The target was a bacterial biotin/lipoyl-binding carrier protein, or possibly a single domain of one. The site lay across several of its strands and their adjoining loops, a surface rich in acidic side chains with small and aliphatic residues among them.

Target sequence: MSKTLHTELAASVFKIHVSPGDRLDAGDTVATLESMKMEIPIVAEVACRIDEILVEEGDIVDEGDAVARWSGC

The binder was a 122-residue nanobody, numbered here sequentially along its chain rather than by an antibody scheme.

Starting sequence: QVQLVESGGGSVQAGGSLRLSCAASGSIISFSTVGWYRQAPGKQRELVAAITRSGFIYYADFVKGRFTISRDNAKNTVYLQMNSLKPEDTAVYYCKAMTSSRGDSGRLYRYWGQGTQVTVSS

Predicted complex (target, then binder):
């Protein structure tokens, strides 16, 4: 089942750590956002495969925006 | 389909002001983010300022309070008021909009305007 990973806050996309097809364990970092000069990691909650990256480094995202699509193992 | 049209560029002397406009053919409230980027000759495109649907506003460090981004939803337009312009602000300024993705589709679409030239002479 494919799911969408959303940001909980408005931020700039500082770094994307994964590529489509990557397999992650729970706690692995998908992306790092920057808000108020703080780096905020977005991590995988479960073991998963990244299906699609929906943002680019330098994008400004709003709360609730999609960052990536993923599927469980 | 969405089109973005920039206007308000031109030539000014250092210390001058310009107001850029980015008019959208659709409702700008359908975008999660609308931003201004610039690209000078021989340089990479860089973010200048952005405003999100929820009202978050971002300015690049080089702006240093000289520019103000604003949104007029009734006119489907985002503005960049540029004051205290410097020769290093010379660039083509582009409007970029990103649609909000909701639900499991996760689809984000990006739209760029054609660009408007800003030239600041000393």
């Amino acid at each position: 089942m494919s799911k969408t990973l959303h940001t909980e806050l408005a931020a700039s996309v500082f770094k994307i750590h994964v590529s489509p097809g990557d397999r992650l364990d729970a706690g692995d970092t998908v992306a790092t956002l920057e808000s108020m000069k703080m780096e905020i990691p977005i991590v995988a909650e479960v073991a998963c495969r990244i299906d699609e990256i929906l943002v680019e480094e330098g994008d400004i995202v709003d709360e609730g925006d999609a960052v990536a699509r993923w599927s469980g193992c | 389909q969405v089109q973005l049209v920039e206007s308000g560029g031109g030539s000014v002397q250092a210390g001058g002001s310009l107001r850029l406009s980015c008019a959208a053919s659709g409702s700008i409230i359908s975008f999660s983010t609308v931003g201004w980027y610039r690209q000078a000759p021989g340089k990479q495109r860089e973010l200048v300022a952005a405003i999100t649907r929820s009202g978050f506003i971002y300015y690049a460090d080089f702006v240093k309070g000289r520019f103000t981004i604003s949104r007029d939803n009734a006119k489907n337009t985002v503005y960049l008021q540029m004051n205290s312009l410097k020769p290093e602000d010379t660039a083509v300024y582009y409007c970029k909009a990103m649609t909000s993705s909701r639900g499991d589709s996760g689809r984000l679409y990006r739209y760029w305007g054609q660009g408007t030239q800003v030239t600041v002479s000393s």

All structures and outcomes here were computed, and none was checked by experiment. Each design was made from, and compared with, the best one so far, which I call the template. The first template was the starting nanobody, which the model could not place on the target with confidence.

The first design combined A50M in CDR2 with M98V in CDR3, and was predicted to bind worse. One side chain grew and the other became shorter and branched, but with no reliable pose before or after, neither could be blamed.

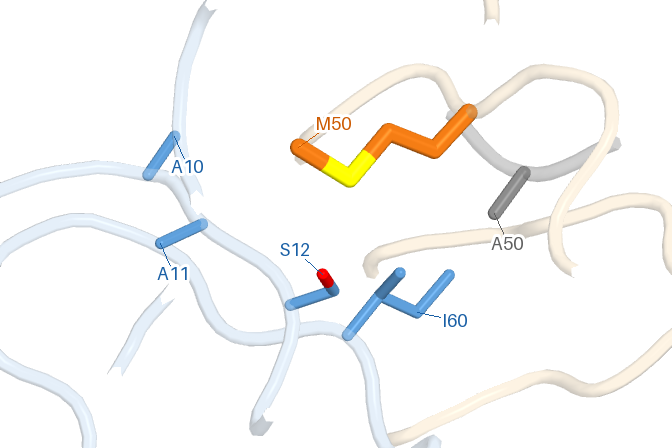
A50M near target Ala10, Ala11, Ser12 and Ile60, with the old side chain gray, the new one orange and target residues blue, as in all the close-ups. Dashes in these pictures mark polar contacts in a single prediction; a bond that most other predictions lack is treated as absent in the text.

Against the target, the CDR1 replacement T33F performed worse than the template in the prediction. An aromatic ring in place of a small hydroxyl side chain left the nanobody's position unresolved.

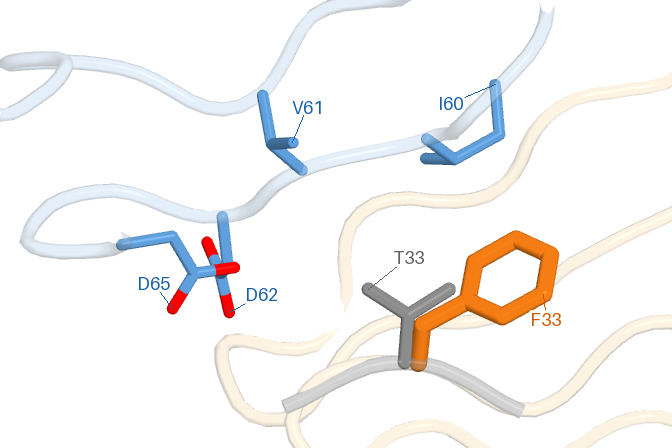
T33F with target Ile60, Val61, Asp62 and Asp65.

For A50I in CDR2 with G106A in CDR3, the computed outcome was a loss. Both added hydrophobic bulk, but the docking remained too uncertain to say why that fared poorly.

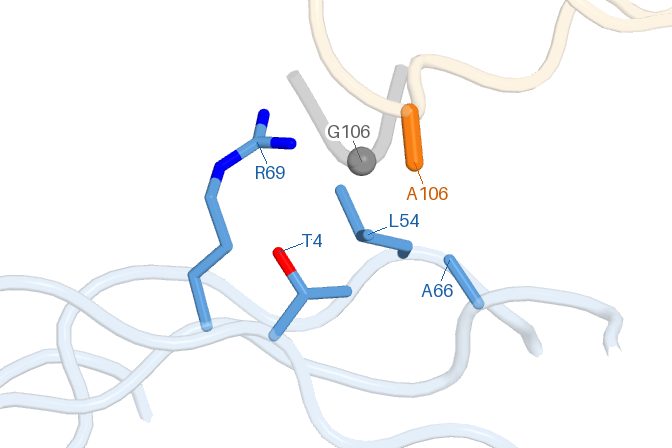
G106A with target Thr4, Leu54, Ala66 and Arg69.

The R110Y variant, in CDR3, was predicted to bind about as well as the template, and was not kept. Trading a positive charge for an aromatic ring produced no dependable interface.

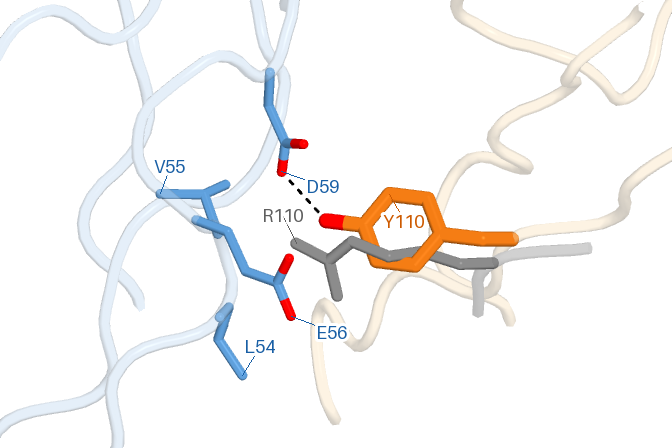
R110Y with target Leu54, Val55, Glu56 and Asp59.

With R53H in CDR2 and D104W in CDR3, modelled binding fell below the template's. The pair removed a charge of each sign, and there were no trustworthy contacts to interpret.

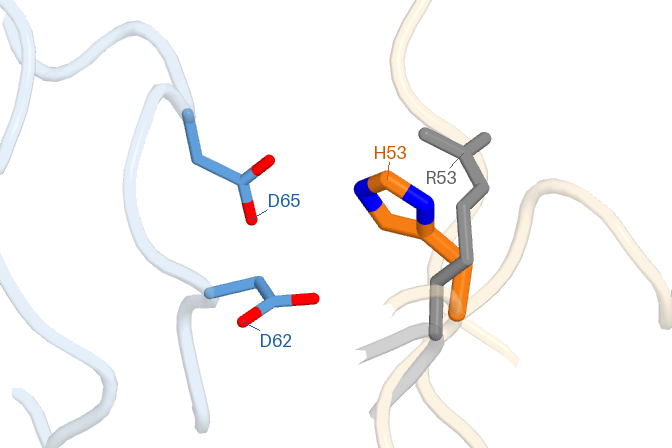
R53H with target Asp62 and Asp65.

The predicted result for R110E was a loss. Reversing this CDR3 charge might be unwelcome on an acidic target, though without a settled pose that was only a guess.

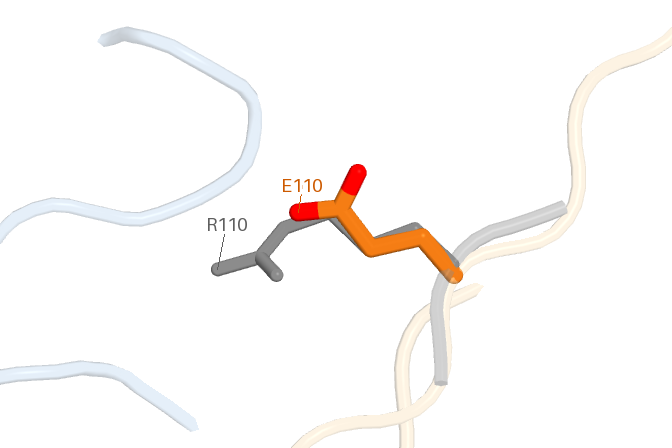
R110E, with the old binder laid onto the new pose and no target residue close enough to draw.

The design carrying S54T and F56K, both in CDR2, was expected to bind worse. It added a methyl group and swapped a ring for a flexible cation, and the complex stayed ill defined.

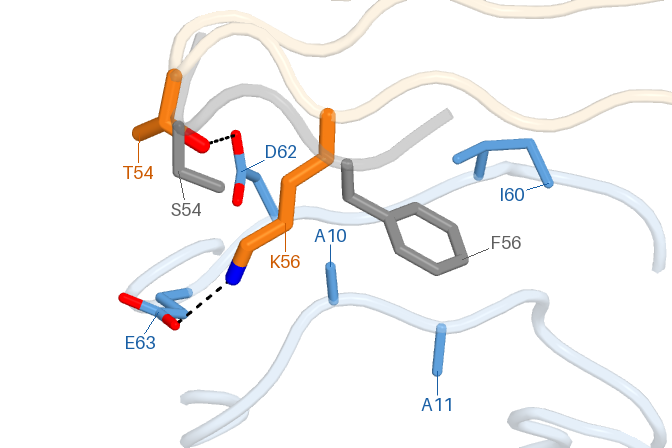
S54T and F56K with target Ala10, Ala11, Ile60, Asp62 and Glu63.

S54E, alone in CDR2, performed worse than the template in the model. The longer, acidic side chain gave no credible pose from which to read a cause.

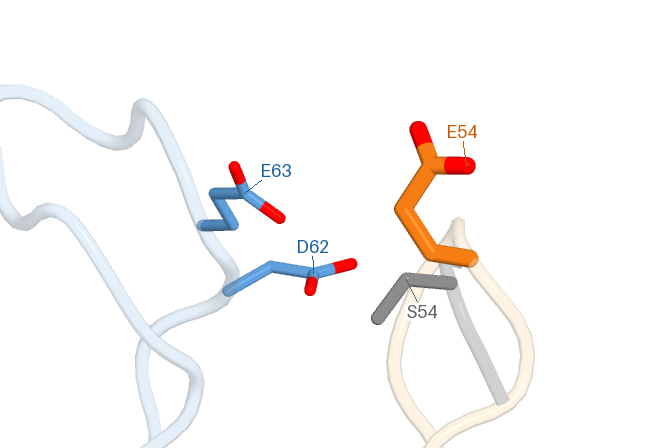
S54E with target Asp62 and Glu63.

Pairing S54N in CDR2 with D104S in CDR3 came out as a predicted loss. Both new side chains were neutral and polar, and neither could be assigned a partner on the target.

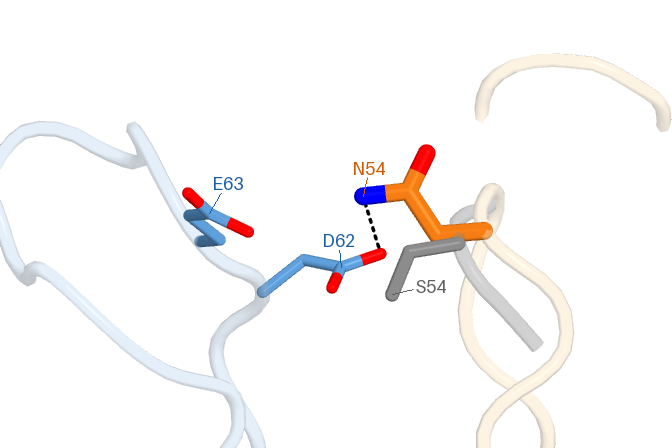
S54N with target Asp62 and Glu63.

The T33N variant, in CDR1, was predicted to bind far better. Where the threonine design had no clear pose, Asn33 now hydrogen-bonded to the backbone of target Ile60 and to target Asp65. An amide can donate and accept hydrogen bonds and reaches farther than threonine's hydroxyl, while phenylalanine offers no comparable group, which probably explains why only asparagine anchored the loop. This design became the template.

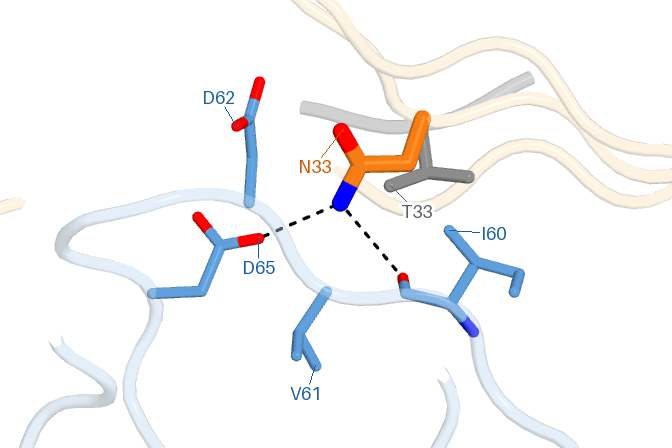
T33N with target Ile60, Val61, Asp62 and Asp65.

In CDR3, D104Q performed on par with the template in the prediction, and was not carried forward. Neither aspartate nor glutamine held a steady contact with the target. Binder Arg107 came close to the like-charged target Arg69, at no evident net cost.

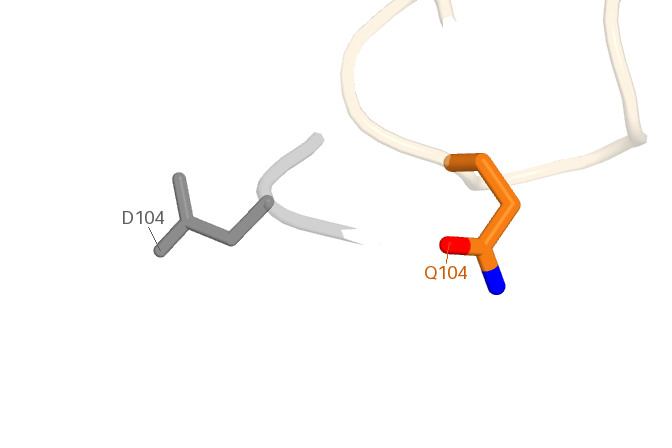
D104Q, with the old binder laid onto the new pose and no target residue within drawing range.

For G106D, also in CDR3, the computed outcome was a gain. The glycine had only grazed target Ala66, whereas the aspartate packed against target Thr4. The added contact apparently outweighed the loss of a salt bridge between binder Asp61, in the framework, and target Lys37. Asp106 joined Asn33 in the template.

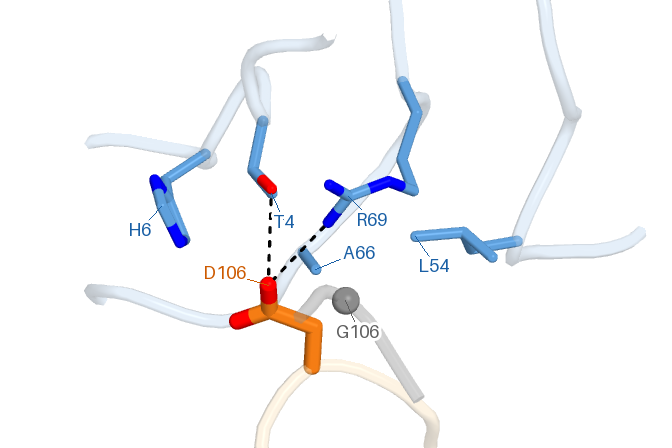
G106D with target Thr4, His6, Leu54, Ala66 and Arg69.

The F56I variant, in CDR2, was predicted to bind worse. Both side chains rested on target Ala10, while binder Asn33 picked up packing on target Ile60 and binder Asp61 regained its bridge to target Lys37. These contacts did not explain the drop, though a flat ring may cover the alanine better than a branched chain.

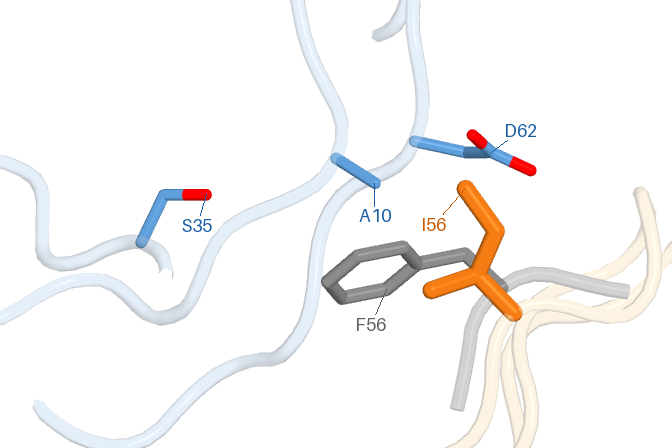
F56I with target Ala10, Ser35 and Asp62.

S54T, this time alone, fell short of the template in modelled binding. Threonine kept serine's backbone and side-chain hydrogen bonds to target Asp62 and added packing there. Binder Asp61 again bridged to target Lys37, and binder Asp106 gained a backbone hydrogen bond to target Arg69. More contacts did not make a better design; perhaps this CDR2 position tolerated the extra methyl poorly.

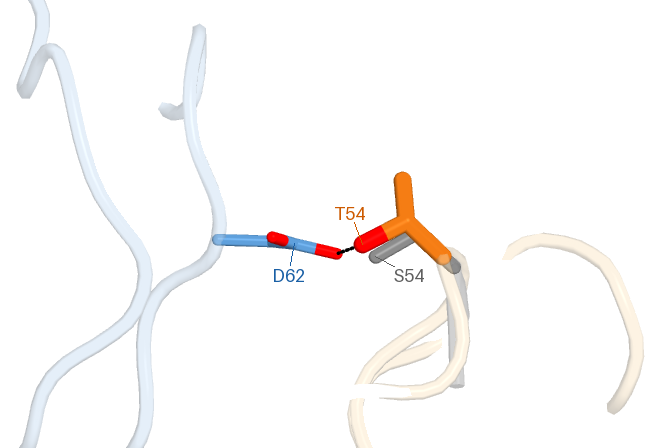
S54T with target Asp62.

The predicted outcome for Y58R in CDR2 was a loss. Tyrosine had packed on target Ile60, and arginine gave that up for a salt bridge with target Glu34. An exposed ion pair was probably poor compensation for covering a hydrophobic side chain.

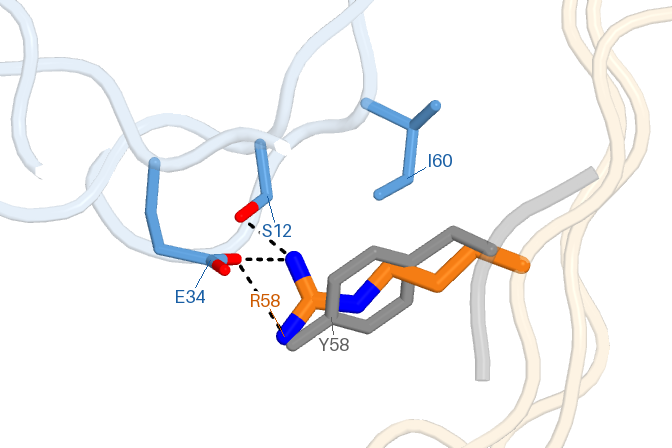
Y58R with target Ser12, Glu34 and Ile60.

The S54R variant was expected to bind worse. Arginine kept the backbone hydrogen bond to target Asp62, packed on that residue and formed a salt bridge with target Glu63, but lost the hydrogen bond from serine's hydroxyl. Since threonine had kept that bond and also lost ground, a preference for small size seemed the likelier common explanation.

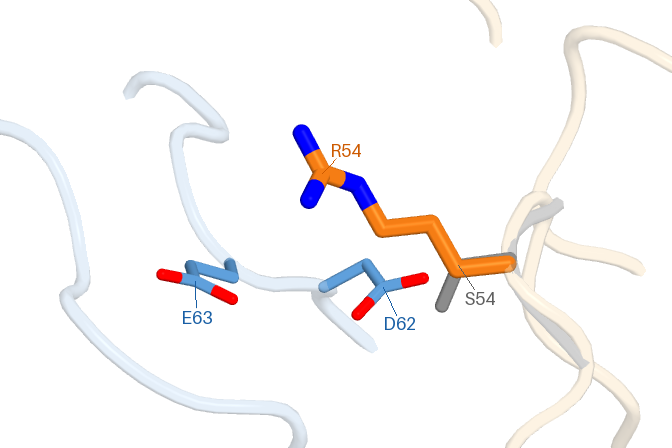
S54R with target Asp62 and Glu63.

With S100A and Y109E together in CDR3, predicted binding was better than the template's. Neither position touched the target steadily before or after. Elsewhere, binder Asp104 formed a salt bridge with target Arg69, and binder Asp106 packed on target Ala66. Binder Leu47 and Leu108 lost their packing on target Ile60 and Asp65 respectively, and binder Arg53 lost a hydrogen bond to the backbone of target Glu63. The benefit was presumably indirect, through a repositioned loop, and could not be credited to either replacement alone. Both entered the template.

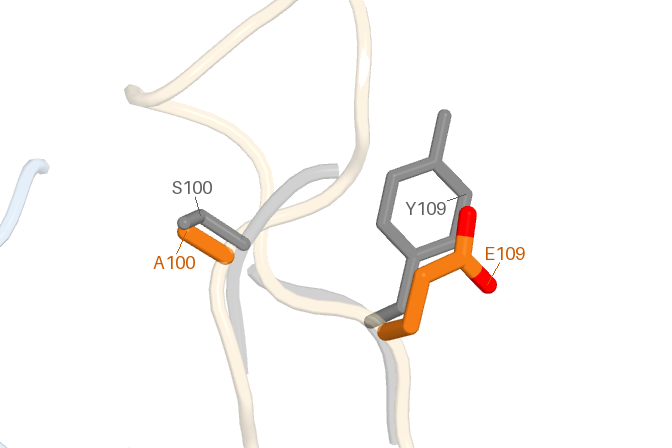
S100A and Y109E, with no target residue near enough to be drawn.

For L108P in CDR3, the computed outcome was a large loss. Leucine had only brushed target Asp65, while proline packed on target Leu54. Binder Asp104 lost its bridge to target Arg69, binder Asp106 its hydrogen bond to target Thr4, and binder Tyr58 its packing on target Ser12. Binder Asn33 and Leu47 gained packing on target Ile60, and binder Arg53 recovered its bond to the target Glu63 backbone, but these did not compensate. Proline's constrained backbone probably reshaped CDR3.

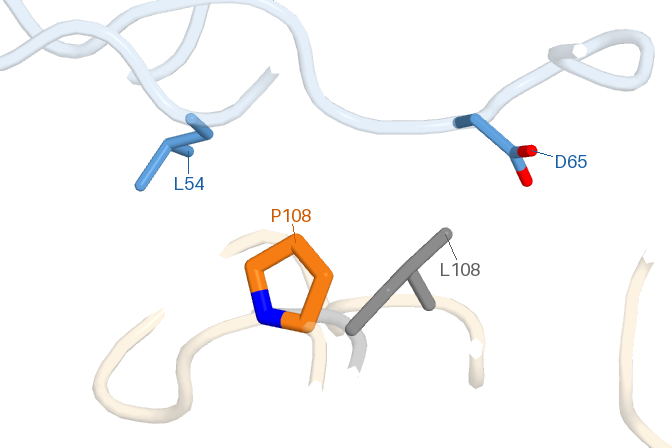
L108P with target Leu54 and Asp65.

The design combining A50S in CDR2 with R110N in CDR3 was predicted to bind far worse. Serine still packed on target Ile60, as alanine had. Arg110, however, had formed salt bridges with target Glu56 and Asp59, packed on Glu56 and hydrogen-bonded to the backbone of target Leu54, and asparagine kept none of this. Binder Tyr58 also lost its contacts with target Ser12, Glu34 and Ile60, although binder Asn33 and Arg53 gained some elsewhere. Losing the arginine was a plausible cause, but the pair was not separated, and R110Y had made little difference before there was a defined pose.

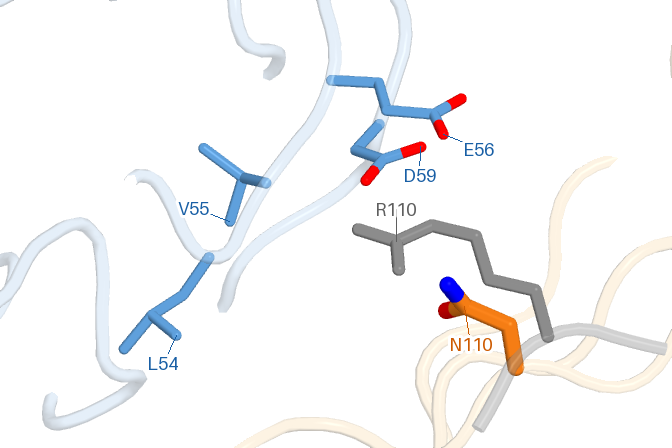
R110N with target Leu54, Val55, Glu56 and Asp59.

The best design overall carried T33N, S100A, G106D and Y109E. It was predicted to bind far better than the starting nanobody, with moderate confidence in the modelled interface.

Final sequence: QVQLVESGGGSVQAGGSLRLSCAASGSIISFSNVGWYRQAPGKQRELVAAITRSGFIYYADFVKGRFTISRDNAKNTVYLQMNSLKPEDTAVYYCKAMTASRGDSDRLERYWGQGTQVTVSS

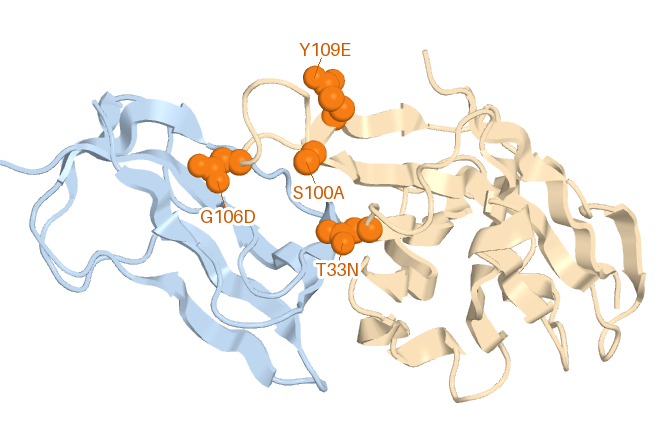
The whole final complex, with the target pale blue, the binder pale orange and the side chains that differ from the start as orange spheres.

What the predictions favored, above all, was a compact amide at binder position 33, able to bond to the target's Ile60 backbone and Asp65. Around it, CDR2 met target Asp62 through Thr52, Arg53 and Ser54, with Arg53 also bridging to target Asp65. Small side chains were preferred at binder positions 50 and 54, and aromatic ones at 56 and 58, where they covered target Ala10, Ser12 and Ile60. Framework Tyr37 added a hydrogen bond to the backbone of target Gly58.

In CDR3, the modelled interface paired charges locally. Binder Arg110 met target Glu56 and Asp59, binder Lys96 met Asp59, and binder Arg107 met target Glu52, while binder Asp104 and Asp106 engaged target Arg69. Of these, only Asp106 was shown by a single replacement to improve the prediction.

The predictions argued against a phenylalanine at binder position 33, enlarging Ser54, giving up the CDR2 rings and putting proline at 108. Less directly, they argued against enlarging Ala50 or removing Arg110 from the docked interface. Acidic as this target was, a new arginine salt bridge did not pay when it displaced aromatic packing or a small, well-placed serine.